Client: The target is tRNA threonylcarbamoyladenosine biosynthesis protein TsaE, from the Terrabacteria group: MRKFTTNSREETIELGEKIVKALPKDVKVILLDGNLSAGKTTITKGIAKALGVKGIVNSPTFTILKTYPGDVTLYHLDLYRLNEVGNDFDLEDYINDEDGFTVIEWPYQVNQLLPDRYVELKLTFINEDTREIEVHSHHINDEWEANIWNIY

The starting nanobody, numbered sequentially: EVQLVESGGGLVQPGGSLTLSCAASGFTFSDSVIAWYRQAPGKKRELVAGISPNGNTNYMDSVKGRFTISRDNAKNSVYLQMNSLRAEDTAVYYCATPLVEKRGGRLRLLGSLWGQGTLVTVSS

Predicted complex (target, then binder):
């Protein structure tokens, strides 16, 4: 586990980009854990940038799934609102898409769908400009984390 | 039978406090996400707060700092402590949980289980 401090919105975006670039290529799921205002949308913009997404990345207000085409398709799932879907919804197609990359907020009702290898980012609001981001690797050797800040 | 039952609603003055309870039966509560929703007359139902099996919480912006969601797995219950109540908090409050089940070897969302609701009225 590595801990990062960012001191601007731009640094949080950059960290998201660098995390994805440093990840092992077969790791395609990131969980985001943090309260509102902890920077989840901001770090997702960095993630999207690393995946070649060209469109606008916004907060997933009132939606469970957003899909962003890029060099790699980004699926952004916000499962906090799972009760609002109504009836049958197959989540596996978006979590286990071998050609995509998936960011999941509030994953607790879908733990059985998570791949063996994934990363969890724990974001903490410190003050208006400052966030703390913990990187937690699951079933991945954490040596890749040493490269995060040094990717060019 | 599988059900959620809310209680603790009532009439309270602005600035007052109230604790809502959501009691669960007929399913494994400790593995479930539980959320509180509210619905004022003529308005859409809105998500107020949620709590994960591990105790992680989330809140709508207008209730942050005033409402606290908590759980007691031994009692199969979730609570919503509501402080500094305002007239705009007047609503029927519901607890809900997603129903997730294996069907045909896949894990699928089947819908949600909802309680009957408990009325909270904030009035001077």
């Amino acid at each position: 586990m590595r801990k990062f401090t960012t001191n601007s919105r731009e640094e949080t975006i950059e960290l998201g980009e660098k995390i994805v670039k440093a990840l092992p290529k077969d790791v395609k799921v990131i969980l985001l854990d943090g309260n509102l205002s902890a920077g989840k949308t901001t770090i997702t913009k960095g993630i999207a940038k690393a995946l070649g997404v060209k469109g606008i990345v916004n907060s997933p207000t009132f939606t469970i799934l957003k899909t962003y085409p890029g060099d790699v398709t980004l699926y952004h799932l916000d499962l906090y609102r799972l009760n609002e879907v109504g009836n049958d919804f197959d989540l596996e197609d978006y979590i286990n898409d071998e050609d995509g990359f998936t960011v999941i907020e509030w994953p607790y009702q879908v733990n059985q769908l998570l791949p063996d290898r994934y990363v969890e980012l724990k974001l903490t609001f410190i003050n208006e400009d400052t966030r703390e981001i913990e990187v937690h690797s699951h079933h991945i050797n954490d040596e890749w984390e040493a490269n995060i800040w040094n990717i060019y | 039978e599988v059900q959620l039952v809310e209680s603790g609603g009532g009439l309270v003055q602005p600035g007052g406090s109230l604790t809502l309870s959501c009691a669960a039966s007929g399913f494994t509560f400790s593995d479930s996400v539980i959320a509180w929703y509210r619905q004022a007359p003529g308005k859409k139902r809105e998500l107020v707060a949620g709590i994960s099996p591990n105790g992680n919480t989330n809140y709508m912006d207008s209730v942050k700092g005033r409402f606290t969601i908590s759980r007691d797995n031994a009692k199969n219950s979730v609570y919503l402590q509501m402080n500094s109540l305002r007239a705009e908090d007047t609503a029927v409050y519901y607890c809900a949980t997603p129903l997730v089940e294996k069907r045909g070897g896949r894990l699928r969302l089947l819908g949600s289980l909802w309680g009957q609701g408990t009325l909270v009225t904030v009035s001077s």

Consultant: All structures and effects of changes are inferred from predictions rather than measured.

Client: What about changing the binder's Asn58 to Gly in CDR2, with Arg103 to Lys and Arg108 to Glu in CDR3?

Consultant: That variant ranks lower. Neither it nor the start docks reliably, so contacts cannot explain why. The start remains the parent sequence.

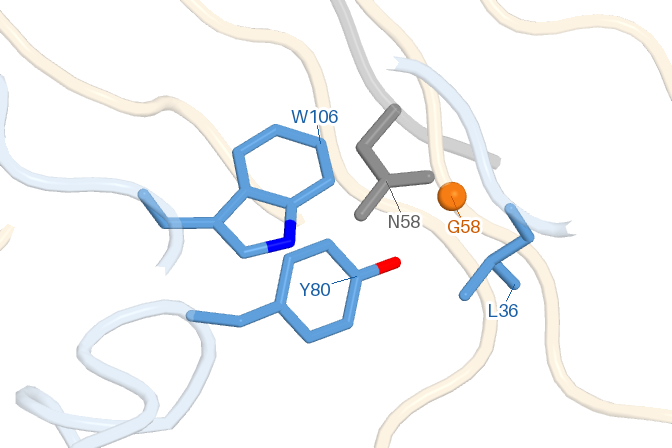
Asn58 to Gly, with the old side chain gray, the new orange, and target Leu36, Tyr80 and Trp106 blue. Throughout, dashed lines are the polar contacts of just the one model drawn; some don't hold up in repeat predictions, and the text doesn't count them.

Client: And Pro98 to Arg in CDR3?

Consultant: The predicted effect is negative. Again, the binder's placement is too uncertain to interpret.

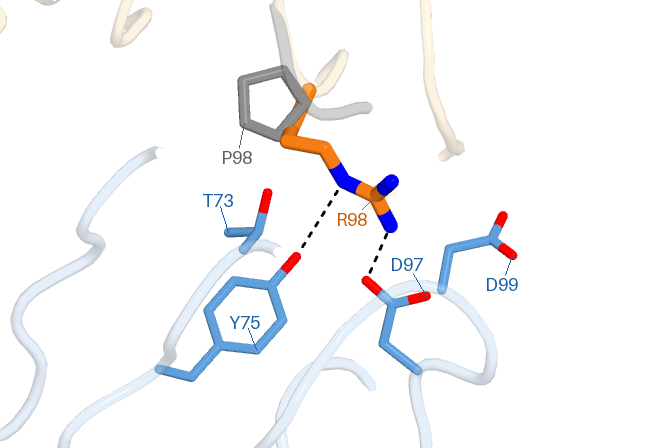
Pro98 to Arg, the old binder overlaid on the new pose, with target Thr73, Tyr75, Asp97 and Asp99.

Client: Val100 to Ile, also in CDR3?

Consultant: It comes out ahead in the prediction and becomes the parent sequence. A credible pose emerges, with Ile100 against target Leu91 and Gln109. The extra carbon may help it reach the hydrophobic leucine.

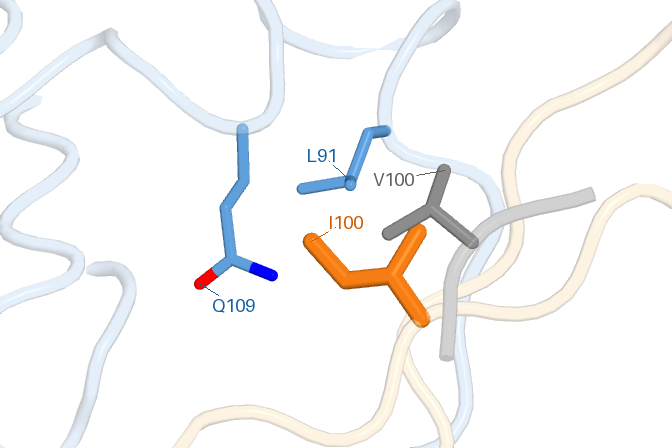
Val100 to Ile, with target Leu91 and Gln109.

Client: What does Pro98 to Arg do in this background?

Consultant: Computed binding goes down sharply. Proline rests against target Leu82 and Gln109, whereas arginine leaves no dependable pose. The site probably favors a compact ring that restrains the loop.

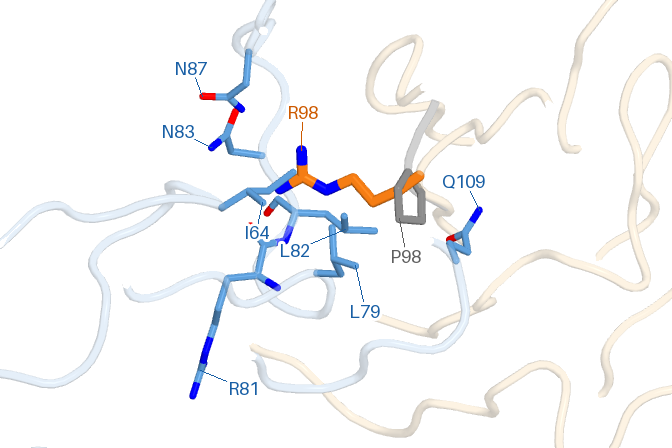
Pro98 to Arg, overlaid on the earlier pose, with target Ile64, Leu79, Arg81, Leu82, Asn83, Asn87 and Gln109.

Client: Ser32 to Asn in CDR1?

Consultant: It ranks about level, so serine stays. Serine grazes target Gln109, and asparagine makes fuller contact without evident benefit.

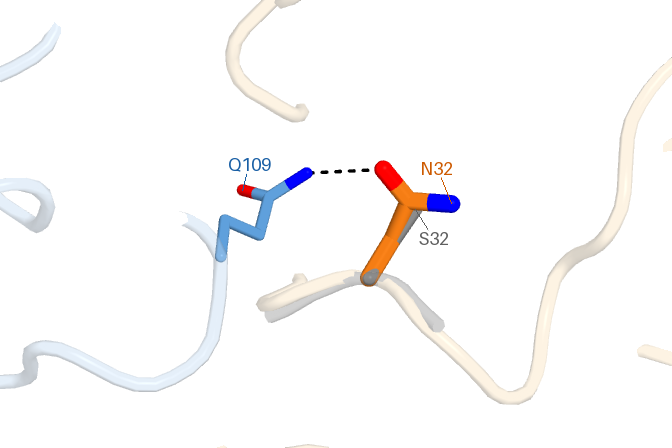
Ser32 to Asn, with target Gln109.

Client: How about Leu107 to Trp and Leu109 to Trp in CDR3?

Consultant: The pair ranks lower. Binder Leu107 meets target Gln112 and Leu113, while binder Leu109 nestles among target Ile64, Asn87, Phe89 and Leu91. Their backbones hydrogen-bond to those of target Leu91 and Phe89, respectively. With tryptophans the pose becomes uncertain, perhaps because one or both rings crowd this pairing.

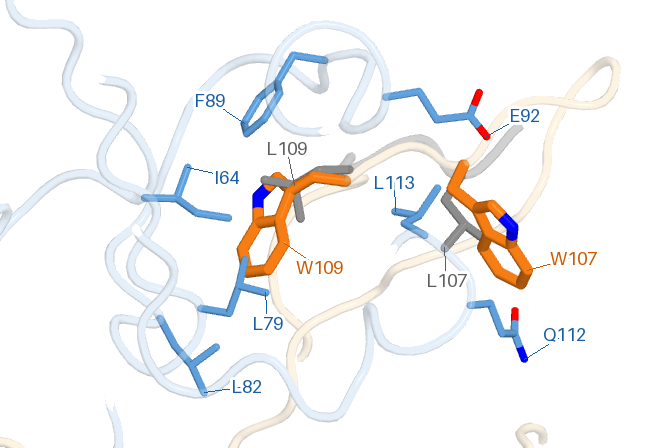
Leu107 to Trp and Leu109 to Trp, with target Ile64, Leu79, Leu82, Phe89, Glu92, Gln112 and Leu113.

Client: Arg106 to Val with Leu109 to Ile, in the same loop?

Consultant: This falls behind in the prediction, with no reliable placement. Valine cannot reproduce arginine's salt bridges to target Asp90, Glu92 and Asp93, and isoleucine's branch beside the backbone may fit leucine's site poorly. Either could be responsible.

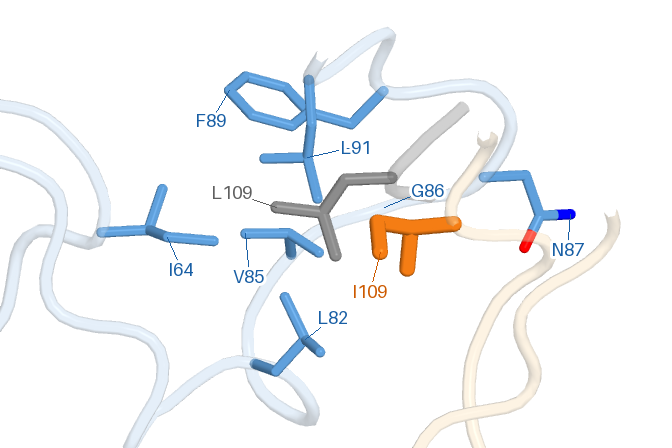
Leu109 to Ile, with target Ile64, Leu82, Val85, Gly86, Asn87, Phe89 and Leu91.

Client: Asp31 to Thr and Ser32 to Tyr in CDR1, plus Leu110 to Asp in CDR3?

Consultant: Computed binding goes up greatly, and all three enter the parent sequence. Tyr32 lies against target Gln109, which serine only brushes, as does either residue at 31. Leu110 skims target Asn87 and Asp88; Asp110 has no lasting partner. Framework Tyr37 trades target Tyr80 and Leu82 for Asn83 and a hydrogen bond to Glu84. The new ring's broad surface may help, but its contribution is not isolated.

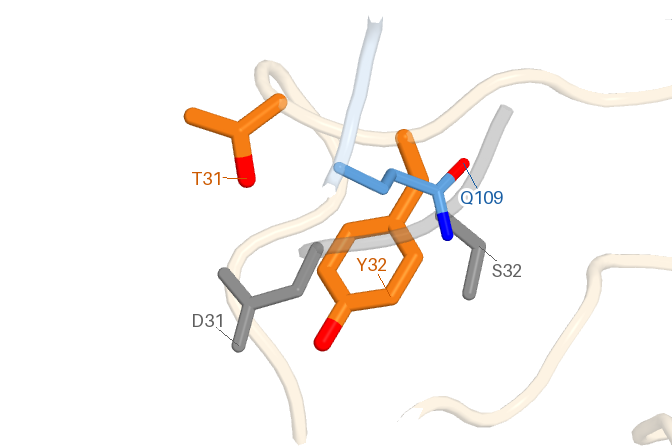
Ser32 to Tyr and Asp31 to Thr, with target Gln109.

Client: What of Arg106 to His and Ser112 to Leu in CDR3?

Consultant: The predicted effect is strongly negative, and the pose is doubtful. Shorter, mostly neutral histidine is unlikely to keep the salt bridges to target Asp90 and Asp93. Leucine lacks serine's hydroxyl, probably costing the hydrogen bond to target Asn83.

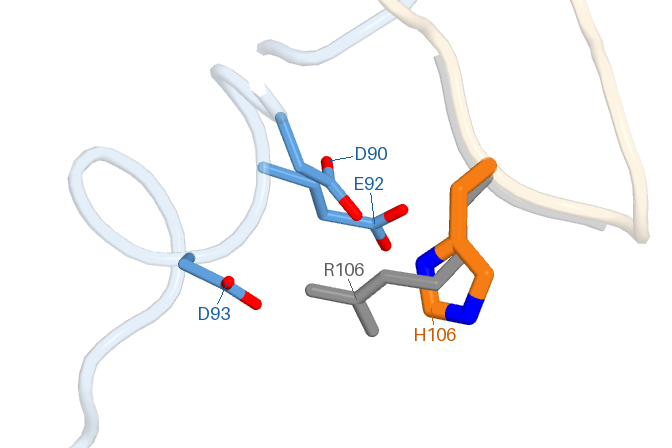
Arg106 to His, with target Asp90, Glu92 and Asp93.

Client: Tyr32 to Asn and Val33 to Gly in CDR1, with Asn54 to Asp in CDR2?

Consultant: That ranks far lower, without a trustworthy pose. It removes the ring against target Gln109 and the valine against target Trp106 and Tyr108. Binder Asn54 hydrogen-bonds to target Asp33, which might repel another aspartate.

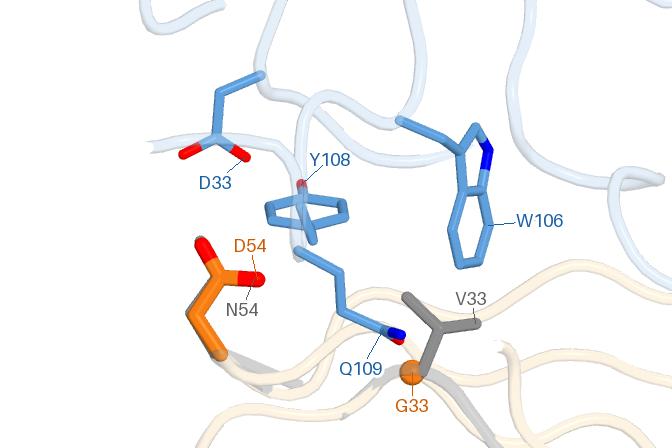
Val33 to Gly and Asn54 to Asp, overlaid on the earlier pose, with target Asp33, Trp106, Tyr108 and Gln109.

Client: Val33 to Ile, Ser52 to Ile and Gly111 to Tyr, one in each CDR?

Consultant: They come out far behind in the prediction. Binder Val33 and Ser52 sit against target Trp106 and Tyr108, while Gly111 lightly touches target Gly86 and Asn87. Every replacement adds bulk, so crowding is plausible, though the variant's placement is unresolved.

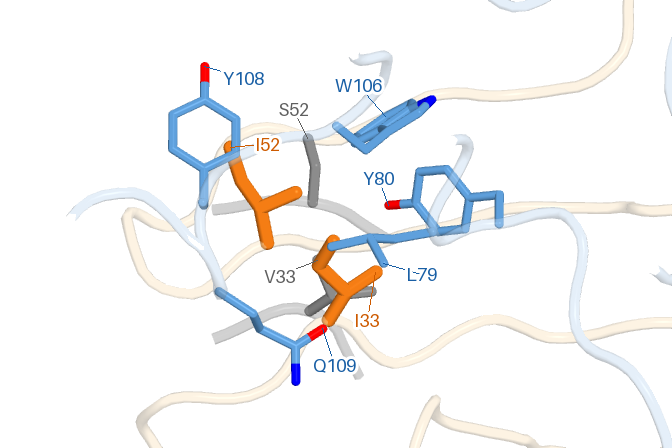
Val33 to Ile and Ser52 to Ile, with target Leu79, Tyr80, Trp106, Tyr108 and Gln109.

Client: Thr31 to Asp with Asp110 to Gly?

Consultant: The predicted effect is positive, and both carry forward. Residue 31 still grazes target Gln109, Gly110 now brushes target Asn87, and binder Ile100 loses its Gln109 contact. That explains little, though glycine might ease the loop's turn.

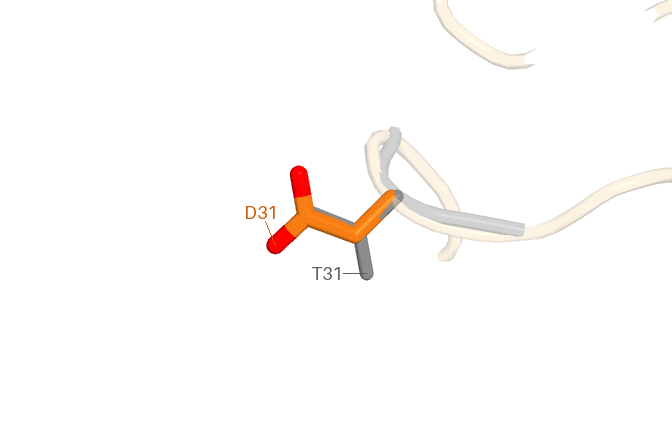
Thr31 to Asp, with no target residue near enough to draw.

Client: Val33 to Ile, Arg106 to Tyr and Gly110 to Ala?

Consultant: Computed binding drops steeply. Ile33 and Ala110 keep their predecessors' contacts, but Tyr106 finds no steady partner, giving up the salt bridges to target Asp90 and Asp93. Binder Leu109 also loses a backbone hydrogen bond to target Asp88. Lost charge is a likely contributor, and contacts gained elsewhere apparently do not compensate.

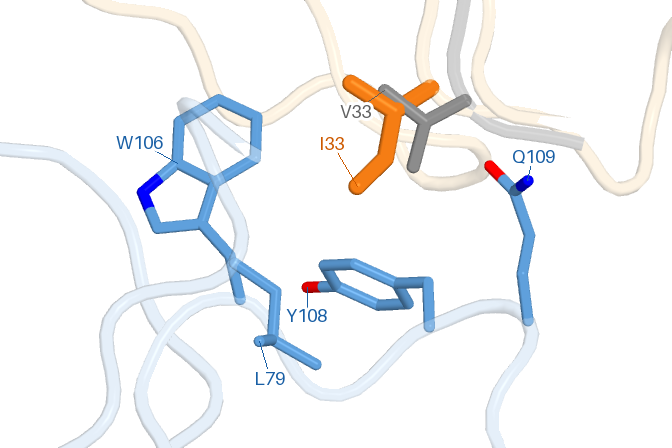
Val33 to Ile, with target Leu79, Trp106, Tyr108 and Gln109.

Client: And Arg108 to Tyr with Gly110 to Leu?

Consultant: This variant ranks much lower. Tyrosine still touches target Asp90 but loses arginine's salt bridge there and its contact with Asp88. Leu110 only skims target Asn87 and Asp88. Positive charge again seems to suit this acidic loop, although the leucine may share the blame.

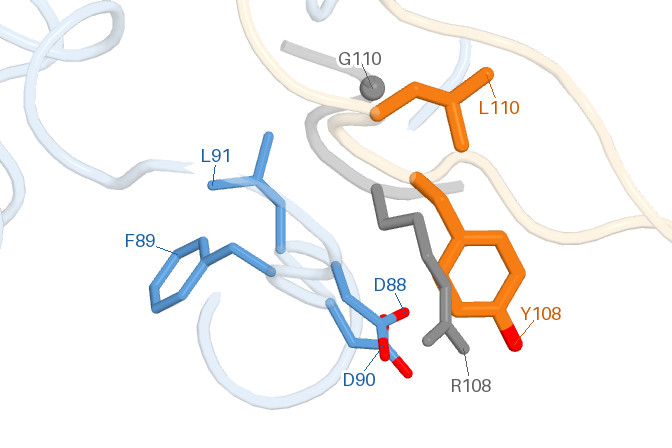
Arg108 to Tyr and Gly110 to Leu, with target Asp88, Phe89, Asp90 and Leu91.

Client: Leu107 to Arg?

Consultant: It lands far behind in the prediction. Arginine still meets target Gln112 and Leu113 but loses leucine's packing and backbone hydrogen bond with Glu92. Binder Glu101 now lies near like-charged target Asp88, and CDR2 loses contacts with target Gly34 and Asn35, suggesting a shifted fit.

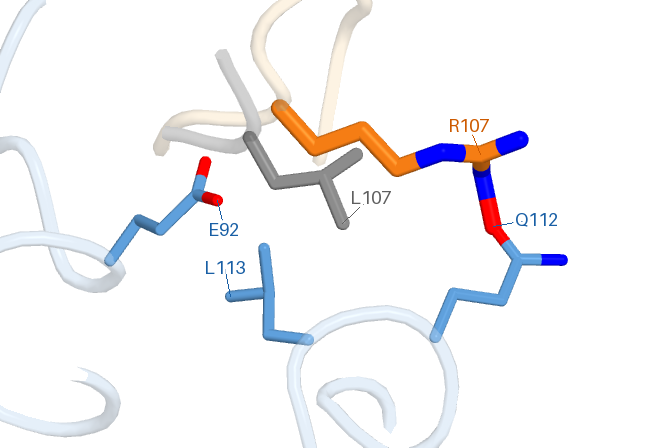
Leu107 to Arg, with target Glu92, Gln112 and Leu113.

Client: Which sequence ranks highest overall?

Consultant: The one carrying Ser32 to Tyr, Val100 to Ile and Leu110 to Gly. It ranks far above the start, with a moderately confident predicted interface: EVQLVESGGGLVQPGGSLTLSCAASGFTFSDYVIAWYRQAPGKKRELVAGISPNGNTNYMDSVKGRFTISRDNAKNSVYLQMNSLRAEDTAVYYCATPLIEKRGGRLRLGGSLWGQGTLVTVSS

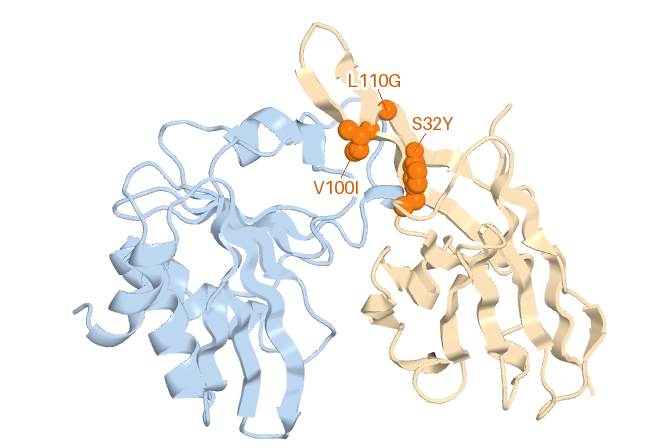
The final complex, with the target pale blue, the binder pale orange and side chains differing from the start as orange spheres.

Client: What does this target want from a binder?

Consultant: The predictions favor CDR3 arginines facing the target's acidic stretch: binder Arg106 and Arg108 at target Asp90, with Arg106 also reaching Asp93 and Arg103 meeting Asp88. They favor moderately sized hydrophobic residues alongside: Pro98, Ile100, Leu107 and Leu109, with the leucines' backbones hydrogen-bonded to the target.

Elsewhere, the preferred model places binder Tyr32 against target Gln109, small Val33 and Ser52 against target Trp106 and Tyr108, neutral Asn54 at target Asp33, and polar Ser112 at target Asn83. It has glycines at binder positions 110 and 111.

The clearest things to avoid are arginines at binder positions 98 and 107. The predictions also disfavor losing charge at 106 or 108, enlarging the leucines or the small residues, and introducing glycine at 33 or an acid at 54, though those lessons come from combined changes.